# Engineering an Antibody Against Ribosomal Protein uL24, One Design at a Time

The target is the large ribosomal subunit protein uL24 from Chloroflexota; its sequence is: MAAKIRRNDTVYVAAGKDRGKRGTVERVIPSKSRVVVQGVNIIKKHQRPQPGVRQGGIIEMPNPLHISNVRLICPHCDKAVRVSFGTLEDGRKVRRCKTCNETID

The starting antibody, heavy chain then light chain, each numbered sequentially from its first residue, is: VH: EVKLVESGGGLVQPGGSLRLACATSGFTFKKYDMSWVRQPPGKALEWLGFIESEEYGETTEYSASVKGRFTISRDNSQSSLYLQMNTLRAEDSATYYCARESKRIYGALAYWGQGTLVTVSA VL: DIVMTQSPSSLAVSAGEKVTMNCKSSQSAKLDGFVMDFLAWYQQKPGQSPKLLIYWASTRQSGVPDRFTGSGSGTDFALTISSVQAEDLAVYYCKQSVSYRTFGGGTKLEIK

Predicted complex (target, then binder):
Amino acid sequence: MAAKIRRNDTVYVAAGKDRGKRGTVERVIPSKSRVVVQGVNIIKKHQRPQPGVRQGGIIEMPNPLHISNVRLICPHCDKAVRVSFGTLEDGRKVRRCKTCNETID
Amino acid sequence: EVKLVESGGGLVQPGGSLRLACATSGFTFKKYDMSWVRQPPGKALEWLGFIESEEYGETTEYSASVKGRFTISRDNSQSSLYLQMNTLRAEDSATYYCARESKRIYGALAYWGQGTLVTVSA
Amino acid sequence: DIVMTQSPSSLAVSAGEKVTMNCKSSQSAKLDGFVMDFLAWYQQKPGQSPKLLIYWASTRQSGVPDRFTGSGSGTDFALTISSVQAEDLAVYYCKQSVSYRTFGGGTKLEIK
Repeated sequence: MAAKIRRNDTVYVAAGKDRGKRGTVERVIPSKSRVVVQGVNIIKKHQRPQPGVRQGGIIEMPNPLHISNVRLICPHCDKAVRVSFGTLEDGRKVRRCKTCNETID
Repeated sequence: EVKLVESGGGLVQPGGSLRLACATSGFTFKKYDMSWVRQPPGKALEWLGFIESEEYGETTEYSASVKGRFTISRDNSQSSLYLQMNTLRAEDSATYYCARESKRIYGALAYWGQGTLVTVSA
Repeated sequence: DIVMTQSPSSLAVSAGEKVTMNCKSSQSAKLDGFVMDFLAWYQQKPGQSPKLLIYWASTRQSGVPDRFTGSGSGTDFALTISSVQAEDLAVYYCKQSVSYRTFGGGTKLEIK
């Protein structure tokens, strides 16, 4: 199955506490249908003081989002879009923006 | 452009002292934790310690191999990181790197200097 | 104190071959409350400073080619290069950052 969301895509967050934000896809986790998006779904925890860790500080990490909660932002029309899949002349599979019909890849 | 430049390496006798500097530019130095890492010729990388940003009090932590002998400090007005090395031993001979700790990716070292060579020999 | 053990210590392959190198942590590379591991991979080419390749065990740093794949969780990790290129000649280091920072002993990759 061709992937709709890939690393380095810009996505729109469609649900949850970060709804309405945009971010760059940092990692895709296909086995769990999740993505990691920069600046989105940040988990912050106070780390207990220990040797080798930040004293009294907060460590942060983005928690993965389910792929159904994000939408691709087309780099050509700058909108949250649906994609279709096409084949280039050399046989490569690519994504196309259904709104502006440009090749996304 | 983030830039880190180490200096102060050289030849020193066992039991001696040496002070390394890391001049930084291209970022707001005081906002970042900084690390020192060394590499003996032909051997593995070894993390030595870090110093926290101004916001977190500039506290230091050290690996067991250098604790008590090495001191990390910083001068935020000069955007400079320092490593004071005392009671040097032959096994301290290495290339010494400074590296910037990531704010977003805890523990990651994405920016490194070119390194400065320290040779401890009689 | 966390010990990082890498294997093999060295290997040589032909360009285009797939390689996998391993990193084992004596303790978990997770901190309580976080889902991803505090495990990174670095590449050091001859005469150069180390370069960050992978963080959080399997997230590629910007500019790192897709042929580099990090995998594993907890204590057992691997770096795979799907089709080795000549420019991949380097020593590869894993590093944990849950308690201090500890590099592994490195895996030297040579191209025949």

Every structure and every binding result described here was computed by a model; none was measured in a laboratory.

## Light-chain phenylalanine 34 to arginine and serine 58 to glycine

This design makes two light-chain replacements, phenylalanine 34 to arginine in CDR-L1 and serine 58 to glycine in CDR-L2, and is predicted to bind far more weakly than the starting antibody, which stays the incumbent. In the incumbent, Phe34 packs against the target's Lys45, Ile59, Glu60 and Met61, while Ser58 hydrogen-bonds to the target's Arg27. With both changed, the model finds no dependable way to dock the antibody, so there are no new contacts to compare. A charged arginine probably fits poorly where an aromatic ring had rested partly on Ile59 and Met61, but the glycine may share the blame.

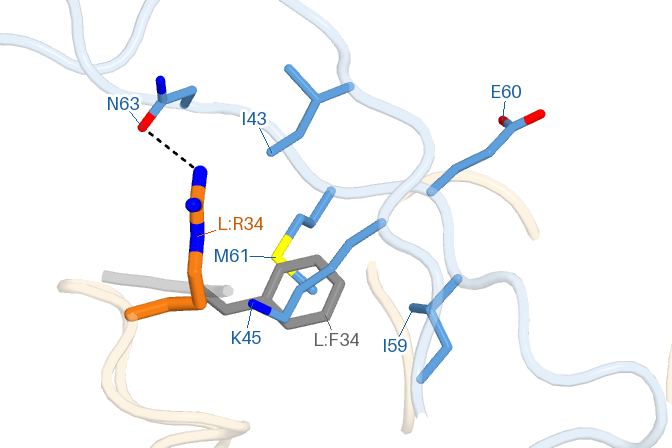
Close-up of light-chain phenylalanine 34 to arginine, with the old side chain gray, the new one orange and target residues, including Lys45, Ile59, Glu60 and Met61, blue. These views use one predicted model apiece and draw its polar contacts as dashes; the description keeps to bonds found in a majority of the models.

## Heavy-chain tyrosine 106 to proline and light-chain arginine 101 to glutamine

Replacing heavy-chain tyrosine 106 to proline, in CDR-H3, and light-chain arginine 101 to glutamine, in CDR-L3, gives a design that underperforms the incumbent in silico by a wide margin. The starting antibody is kept. There, the Tyr106 side chain hydrogen-bonds to the target backbone at Gly52 and Arg54 and packs on Ile59, and the Arg101 side chain also bonds to the backbone of Gly52. The altered pair yields no trustworthy complex. Proline has neither a hydroxyl nor an aromatic ring, which plausibly matters, though the two replacements cannot be separated here.

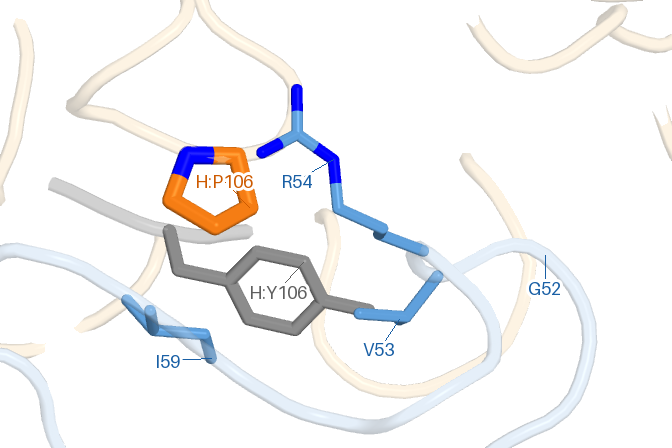
Close-up of heavy-chain tyrosine 106 to proline, with the target's Gly52, Val53, Arg54 and Ile59.

## Light-chain tryptophan 56 to valine

A single replacement in CDR-L2, light-chain tryptophan 56 to valine, is predicted to be harmful, and the starting antibody remains the incumbent. Trp56 had packed on the target's Glu26, Met61 and Pro62, with its own backbone hydrogen-bonding to Arg27. Val56 keeps only the Met61 contact. Farther away, heavy-chain Arg104 loses its salt bridge with Glu26, and new contacts with Ile42 and Pro62 evidently do not compensate. The likely reason is size: valine is too small to cover the surface that tryptophan covered.

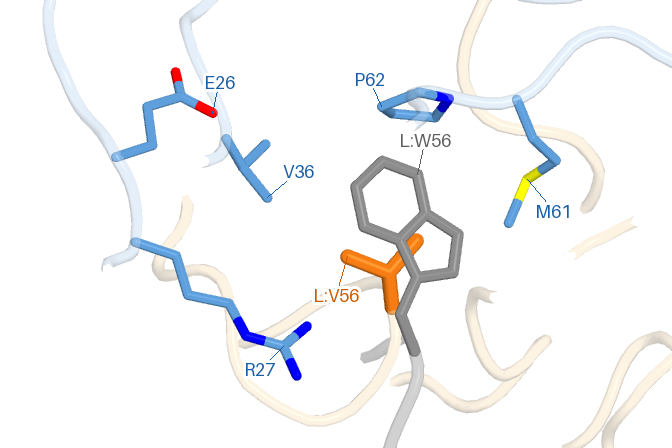
Close-up of light-chain tryptophan 56 to valine, with the target's Glu26, Arg27, Val36, Met61 and Pro62.

## Heavy-chain glutamate 52 to glutamine and tyrosine 56 to phenylalanine, with light-chain serine 58 to alanine

Three replacements arrive together: heavy-chain glutamate 52 to glutamine and tyrosine 56 to phenylalanine, both in CDR-H2, and light-chain serine 58 to alanine in CDR-L2. The design is predicted to bind more tightly, and it becomes the new incumbent.

Gln52 keeps what Glu52 had, packing on the target's Arg54 and hydrogen-bonding to the backbone of Gln55. Phe56 still packs on Arg54 and now reaches Gly56 as well. Ala58 gives up the hydrogen bond to Arg27, leaving only a slight touch. Phenylalanine, lacking tyrosine's hydroxyl, may simply be better suited to a packing role, but the gain belongs to the trio, not to any one member.

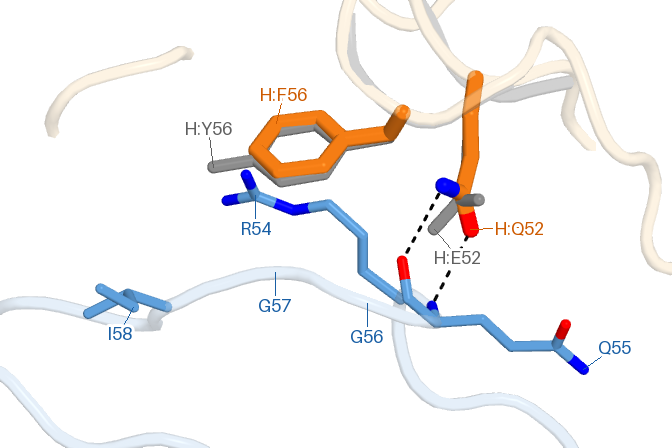
Close-up of heavy-chain tyrosine 56 to phenylalanine and glutamate 52 to glutamine, with the target's Arg54, Gln55, Gly56, Gly57 and Ile58.

## Heavy-chain tyrosine 106 to glutamine

With heavy-chain tyrosine 106 to glutamine as its only replacement, this design is predicted to bind more weakly, so the incumbent stands. Tyr106 had packed on the target's Arg54 and Ile59 while hydrogen-bonding to the backbone of Arg54. Gln106 finds other backbone partners, at Val53 and Gln55, but loses Ile59. The whole antibody also shifts on the target, costing the salt bridge between heavy-chain Asp33 and Arg54 and both of Gln52's contacts. Glutamine can hydrogen-bond but has no aromatic ring, which may be why it cannot stand in for tyrosine.

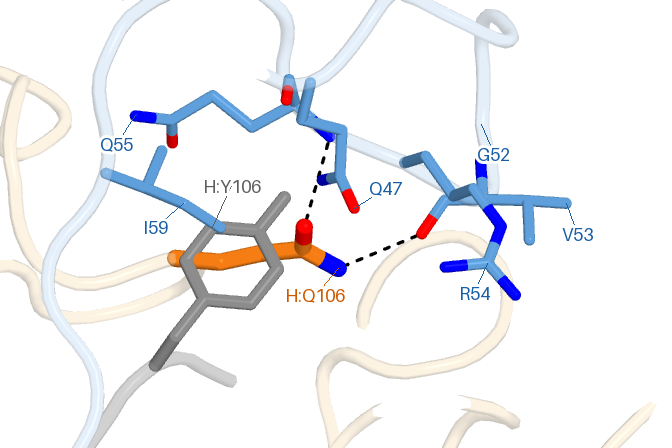
Close-up of heavy-chain tyrosine 106 to glutamine, with the target's Gln47, Gly52, Val53, Arg54, Gln55 and Ile59.

## Light-chain phenylalanine 34 to alanine

Light-chain phenylalanine 34 to alanine, made alone, is predicted to be severely harmful, and the incumbent is unchanged. Phe34 now packs on five target residues: Ile43, Lys45, Ile59, Glu60 and Met61. Once it is cut back to alanine, the model cannot place the antibody with any confidence. Alanine is nonpolar too, so the probable loss is bulk, and this time no second replacement clouds the reading.

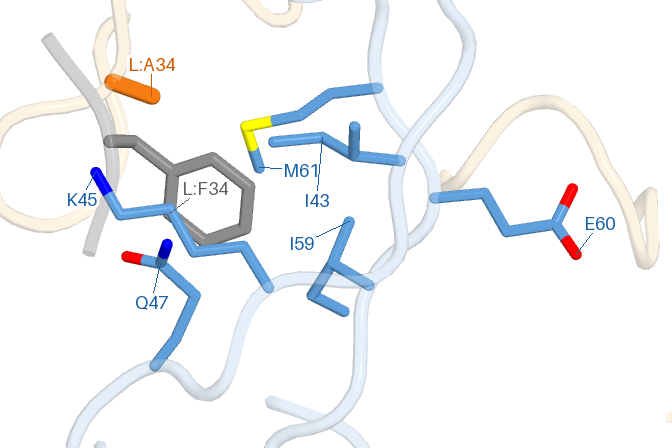
Close-up of light-chain phenylalanine 34 to alanine, with the target's Ile43, Lys45, Gln47, Ile59, Glu60 and Met61.

## Heavy-chain tyrosine 106 to proline, with light-chain methionine 36 to tyrosine and arginine 101 to glutamine

This design combines heavy-chain tyrosine 106 to proline with two light-chain replacements, methionine 36 to tyrosine in CDR-L1 and arginine 101 to glutamine in CDR-L3. It falls far short of the incumbent in silico and is dropped. Met36 had packed on the target's Val36 and Met61, and Arg101 now only grazes Gly52. No reliable complex emerges, so the effect of Tyr36 itself stays hidden. Losing the ring and hydroxyl of Tyr106 is a reasonable suspect, since glutamine there was also predicted to be harmful.

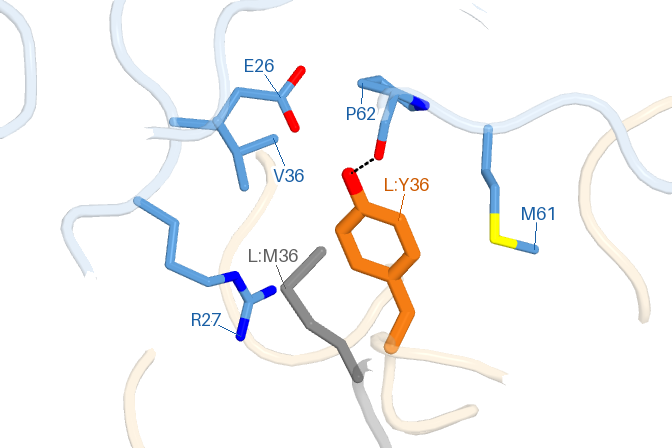
Close-up of light-chain methionine 36 to tyrosine, with the target's Glu26, Arg27, Val36, Met61 and Pro62.

## Heavy-chain phenylalanine 56 to glutamine, with light-chain tryptophan 56 to valine and alanine 58 to aspartate

Here heavy-chain phenylalanine 56 to glutamine joins light-chain tryptophan 56 to valine and alanine 58 to aspartate. The design is predicted to bind much more weakly than the incumbent, which is retained. The two positions numbered 56 lie on different chains: heavy-chain Phe56 packs on the target's Arg54 and Gly56, light-chain Trp56 on Glu26, Met61 and Pro62. The model settles on no clear binding arrangement. Valine had already been predicted to be harmful alone, so it probably contributes; what glutamine and aspartate add cannot be told.

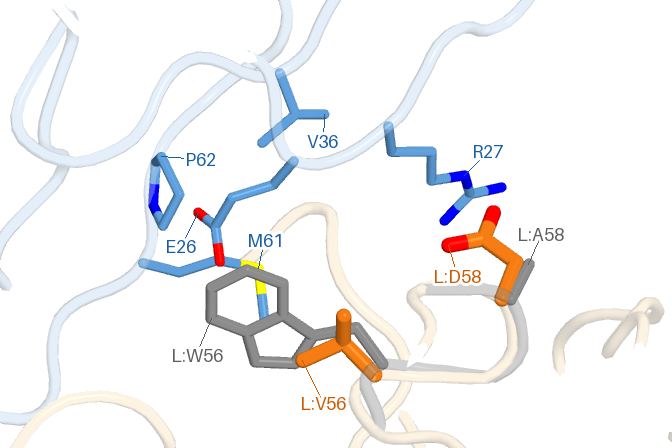
Close-up of light-chain tryptophan 56 to valine and alanine 58 to aspartate, laid onto the earlier design's pose, with the target's Glu26, Arg27, Val36, Met61 and Pro62.

## Light-chain phenylalanine 34 to serine, phenylalanine 38 to arginine and tyrosine 100 to tryptophan

Three light-chain replacements, phenylalanine 34 to serine and phenylalanine 38 to arginine in CDR-L1 and tyrosine 100 to tryptophan in CDR-L3, produce a design that is predicted to be far worse than the incumbent. Nothing is carried forward. Phe38 had packed on the target's Ile59 and Met61, beside Phe34's broader contacts, while Tyr100 lay against Pro51 and Gly52. No believable complex results. Small, polar serine and charged arginine both seem ill-matched to this largely greasy patch, although the tryptophan's share is unknown.

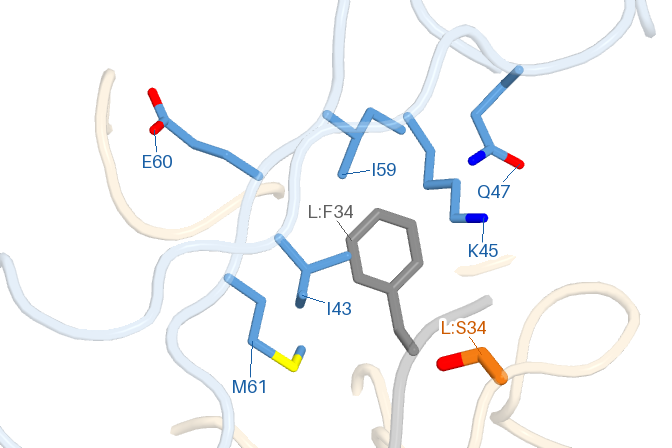
Close-up of light-chain phenylalanine 34 to serine, laid onto the earlier design's pose, with the target's Ile43, Lys45, Gln47, Ile59, Glu60 and Met61.

## Light-chain methionine 36 to phenylalanine

Light-chain methionine 36 to phenylalanine, on its own, outperforms the incumbent in silico and takes its place. Met36 had touched the target's Val36 and Met61. Phe36 keeps both and adds Arg27, Ile29 and Pro64, at the small cost of neighboring Phe34's contact with Ile43. A broad, nonpolar ring appears to suit this mostly hydrophobic surface. Tyrosine at the same position came with two other replacements, so it does not show whether a hydroxyl is tolerated.

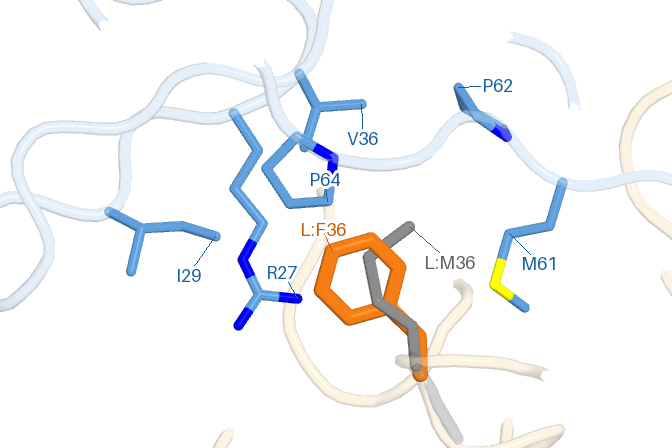
Close-up of light-chain methionine 36 to phenylalanine, with the target's Arg27, Ile29, Val36, Met61, Pro62 and Pro64.

## Heavy-chain arginine 104 to lysine

Swapping one positive side chain for another in CDR-H3, heavy-chain arginine 104 to lysine is predicted to weaken binding, and the incumbent holds. Arg104 forms a salt bridge with the target's Glu26 and packs on Gln38. Lys104 loses both, keeping only a faint contact with Glu60. Positive charge alone is apparently not enough here; arginine's larger charged group may be better able to serve both partners.

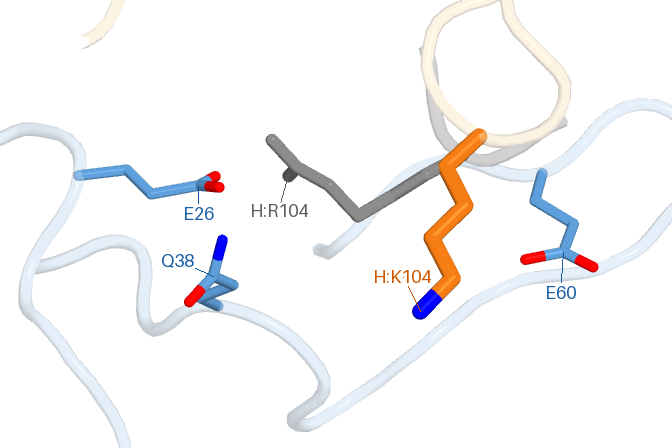
Close-up of heavy-chain arginine 104 to lysine, with the target's Glu26, Gln38 and Glu60.

## Light-chain tyrosine 100 to phenylalanine

Light-chain tyrosine 100 to phenylalanine is predicted to be harmless: the design roughly matches the incumbent, which is kept. Tyr100 packs on the target's Gly52. Phe100 does too, and adds packing on Pro51 and a backbone-to-backbone hydrogen bond with Gly52, yet these extras bring no clear predicted gain. The tyrosine hydroxyl seems dispensable here, with the aromatic ring sufficient.

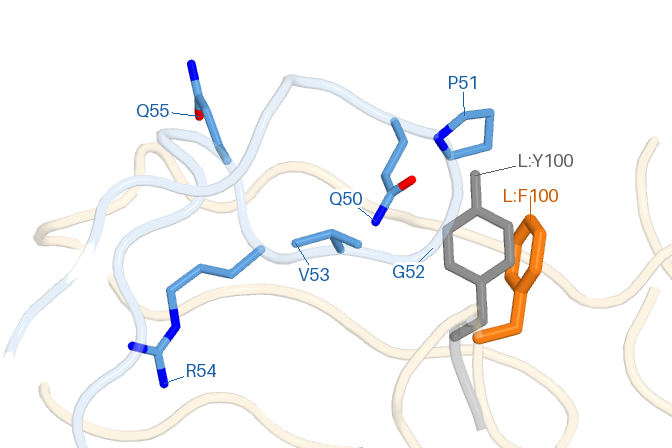
Close-up of light-chain tyrosine 100 to phenylalanine, with the target's Gln50, Pro51, Gly52, Val53, Arg54 and Gln55.

## Light-chain glycine 33 to glutamine, threonine 59 to asparagine and serine 99 to valine

This design carries three light-chain replacements, one in each CDR: glycine 33 to glutamine, threonine 59 to asparagine and serine 99 to valine. It is predicted to bind far more weakly, leaving the incumbent in place. Only Thr59 had substantial contacts, packing on the target's Glu26 and Arg27; Gly33 brushed Lys45, and Ser99 had no lasting contact. The model offers no dependable complex. These contacts do not reveal which replacement is responsible.

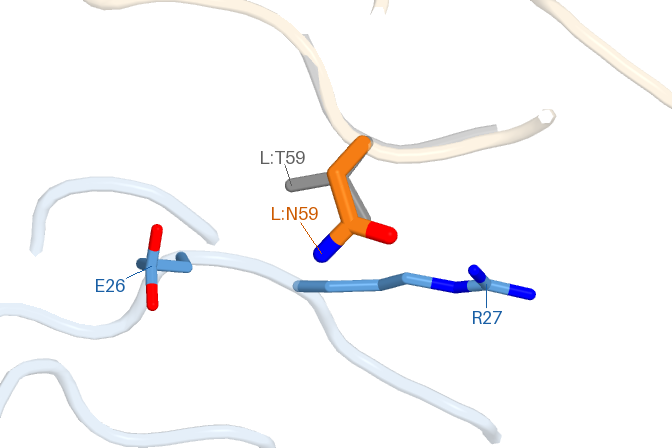
Close-up of light-chain threonine 59 to asparagine, laid onto the earlier design's pose, with the target's Glu26 and Arg27.

## Heavy-chain phenylalanine 56 to tyrosine and light-chain alanine 58 to serine

Two earlier replacements are reversed, heavy-chain phenylalanine 56 to tyrosine and light-chain alanine 58 to serine, and the design is predicted to bind far more weakly than the incumbent, which survives. On paper the new contacts look attractive: Tyr56 packs on the target's Ile58 and hydrogen-bonds to Glu60, and Ser58 regains its bond to Arg27. But the antibody shifts, and Gln52, light-chain Phe34 and Tyr100 each lose a packing contact. The added hydroxyls may favor a less suitable placement; which one matters more is unresolved.

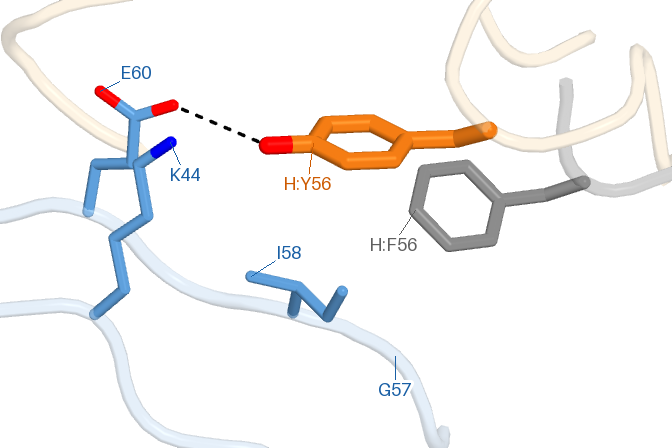
Close-up of heavy-chain phenylalanine 56 to tyrosine, with the target's Lys44, Gly57, Ile58 and Glu60.

## Heavy-chain glutamate 55 to lysine and light-chain arginine 101 to proline

Pairing heavy-chain glutamate 55 to lysine, in CDR-H2, with light-chain arginine 101 to proline, in CDR-L3, is predicted to be helpful, and this design replaces the incumbent. Residue 55 has no steady target contact before or after. Arg101 had none either, whereas Pro101 packs on the target's Arg54. Nearby, heavy-chain Phe50 also gains packing on Arg54, and the Asp33 side chain hydrogen-bonds to the backbone of Gln55. Removing a positive charge close to Arg54 may help, but the lysine's part cannot be excluded.

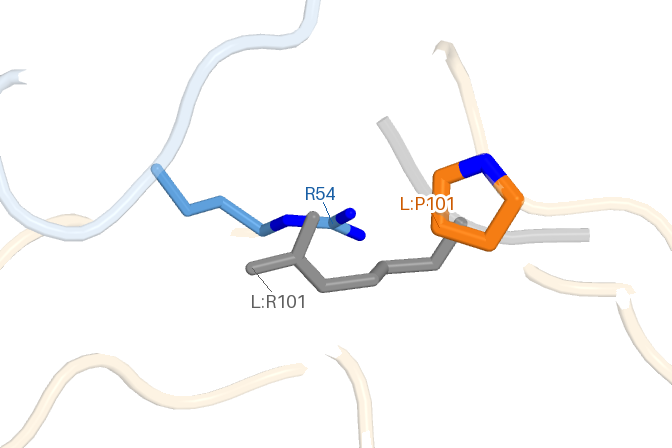
Close-up of light-chain arginine 101 to proline, with the target's Arg54.

## The final design

That last design is the overall best, predicted to bind far more tightly than the starting antibody. It carries Gln52, Lys55 and Phe56 in the heavy chain and Phe36, Ala58 and Pro101 in the light chain: VH: EVKLVESGGGLVQPGGSLRLACATSGFTFKKYDMSWVRQPPGKALEWLGFIQSEKFGETTEYSASVKGRFTISRDNSQSSLYLQMNTLRAEDSATYYCARESKRIYGALAYWGQGTLVTVSA VL: DIVMTQSPSSLAVSAGEKVTMNCKSSQSAKLDGFVFDFLAWYQQKPGQSPKLLIYWAATRQSGVPDRFTGSGSGTDFALTISSVQAEDLAVYYCKQSVSYPTFGGGTKLEIK

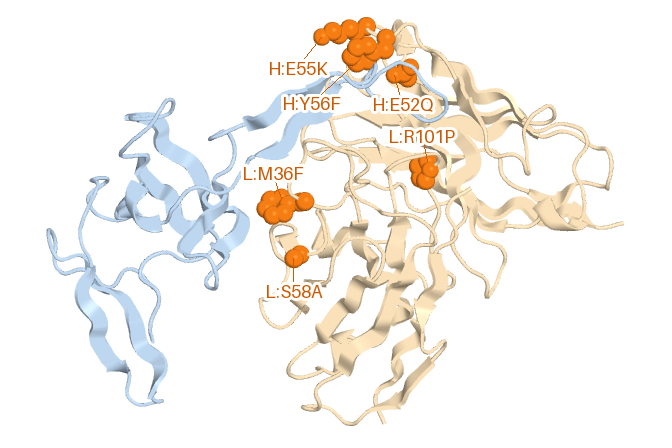
The whole final complex, target pale blue and antibody pale orange, with side chains that differ from the start shown as orange spheres.

## What this target wants from a binder

The predictions favor a light chain that presents large nonpolar side chains to the target's strands, around Ile29, Val36, Ile59 and Met61. Phe34 is the clearest case: alanine alone was severely harmful, and arginine and serine failed in combinations. Phe36 improved on methionine by itself, and Trp56 should stay large. Phe38 probably belongs to the same group, though its only replacement, arginine, came with others.

The loop around Arg54 and Gln55 favors a heavy chain that combines rings with hydrogen-bonding groups. Tyr106 appears to need both features, as glutamine alone was harmful. Phe56 looks preferable to tyrosine or glutamine, but every test there was combined with other replacements. Gln52 and light-chain Pro101 sit in improved designs without having been isolated.

At the edge, heavy-chain Arg104 pairs with Glu26, and lysine is a poor substitute. Light-chain position 100 accepts either tyrosine or phenylalanine. Light-chain position 58 needs no hydrogen bond to Arg27, since alanine there sits in the best design.

What to avoid, then, is shrinking the large light-chain side chains, placing charge among them, or judging a replacement by one added hydrogen bond while ignoring whether the whole antibody stays in place.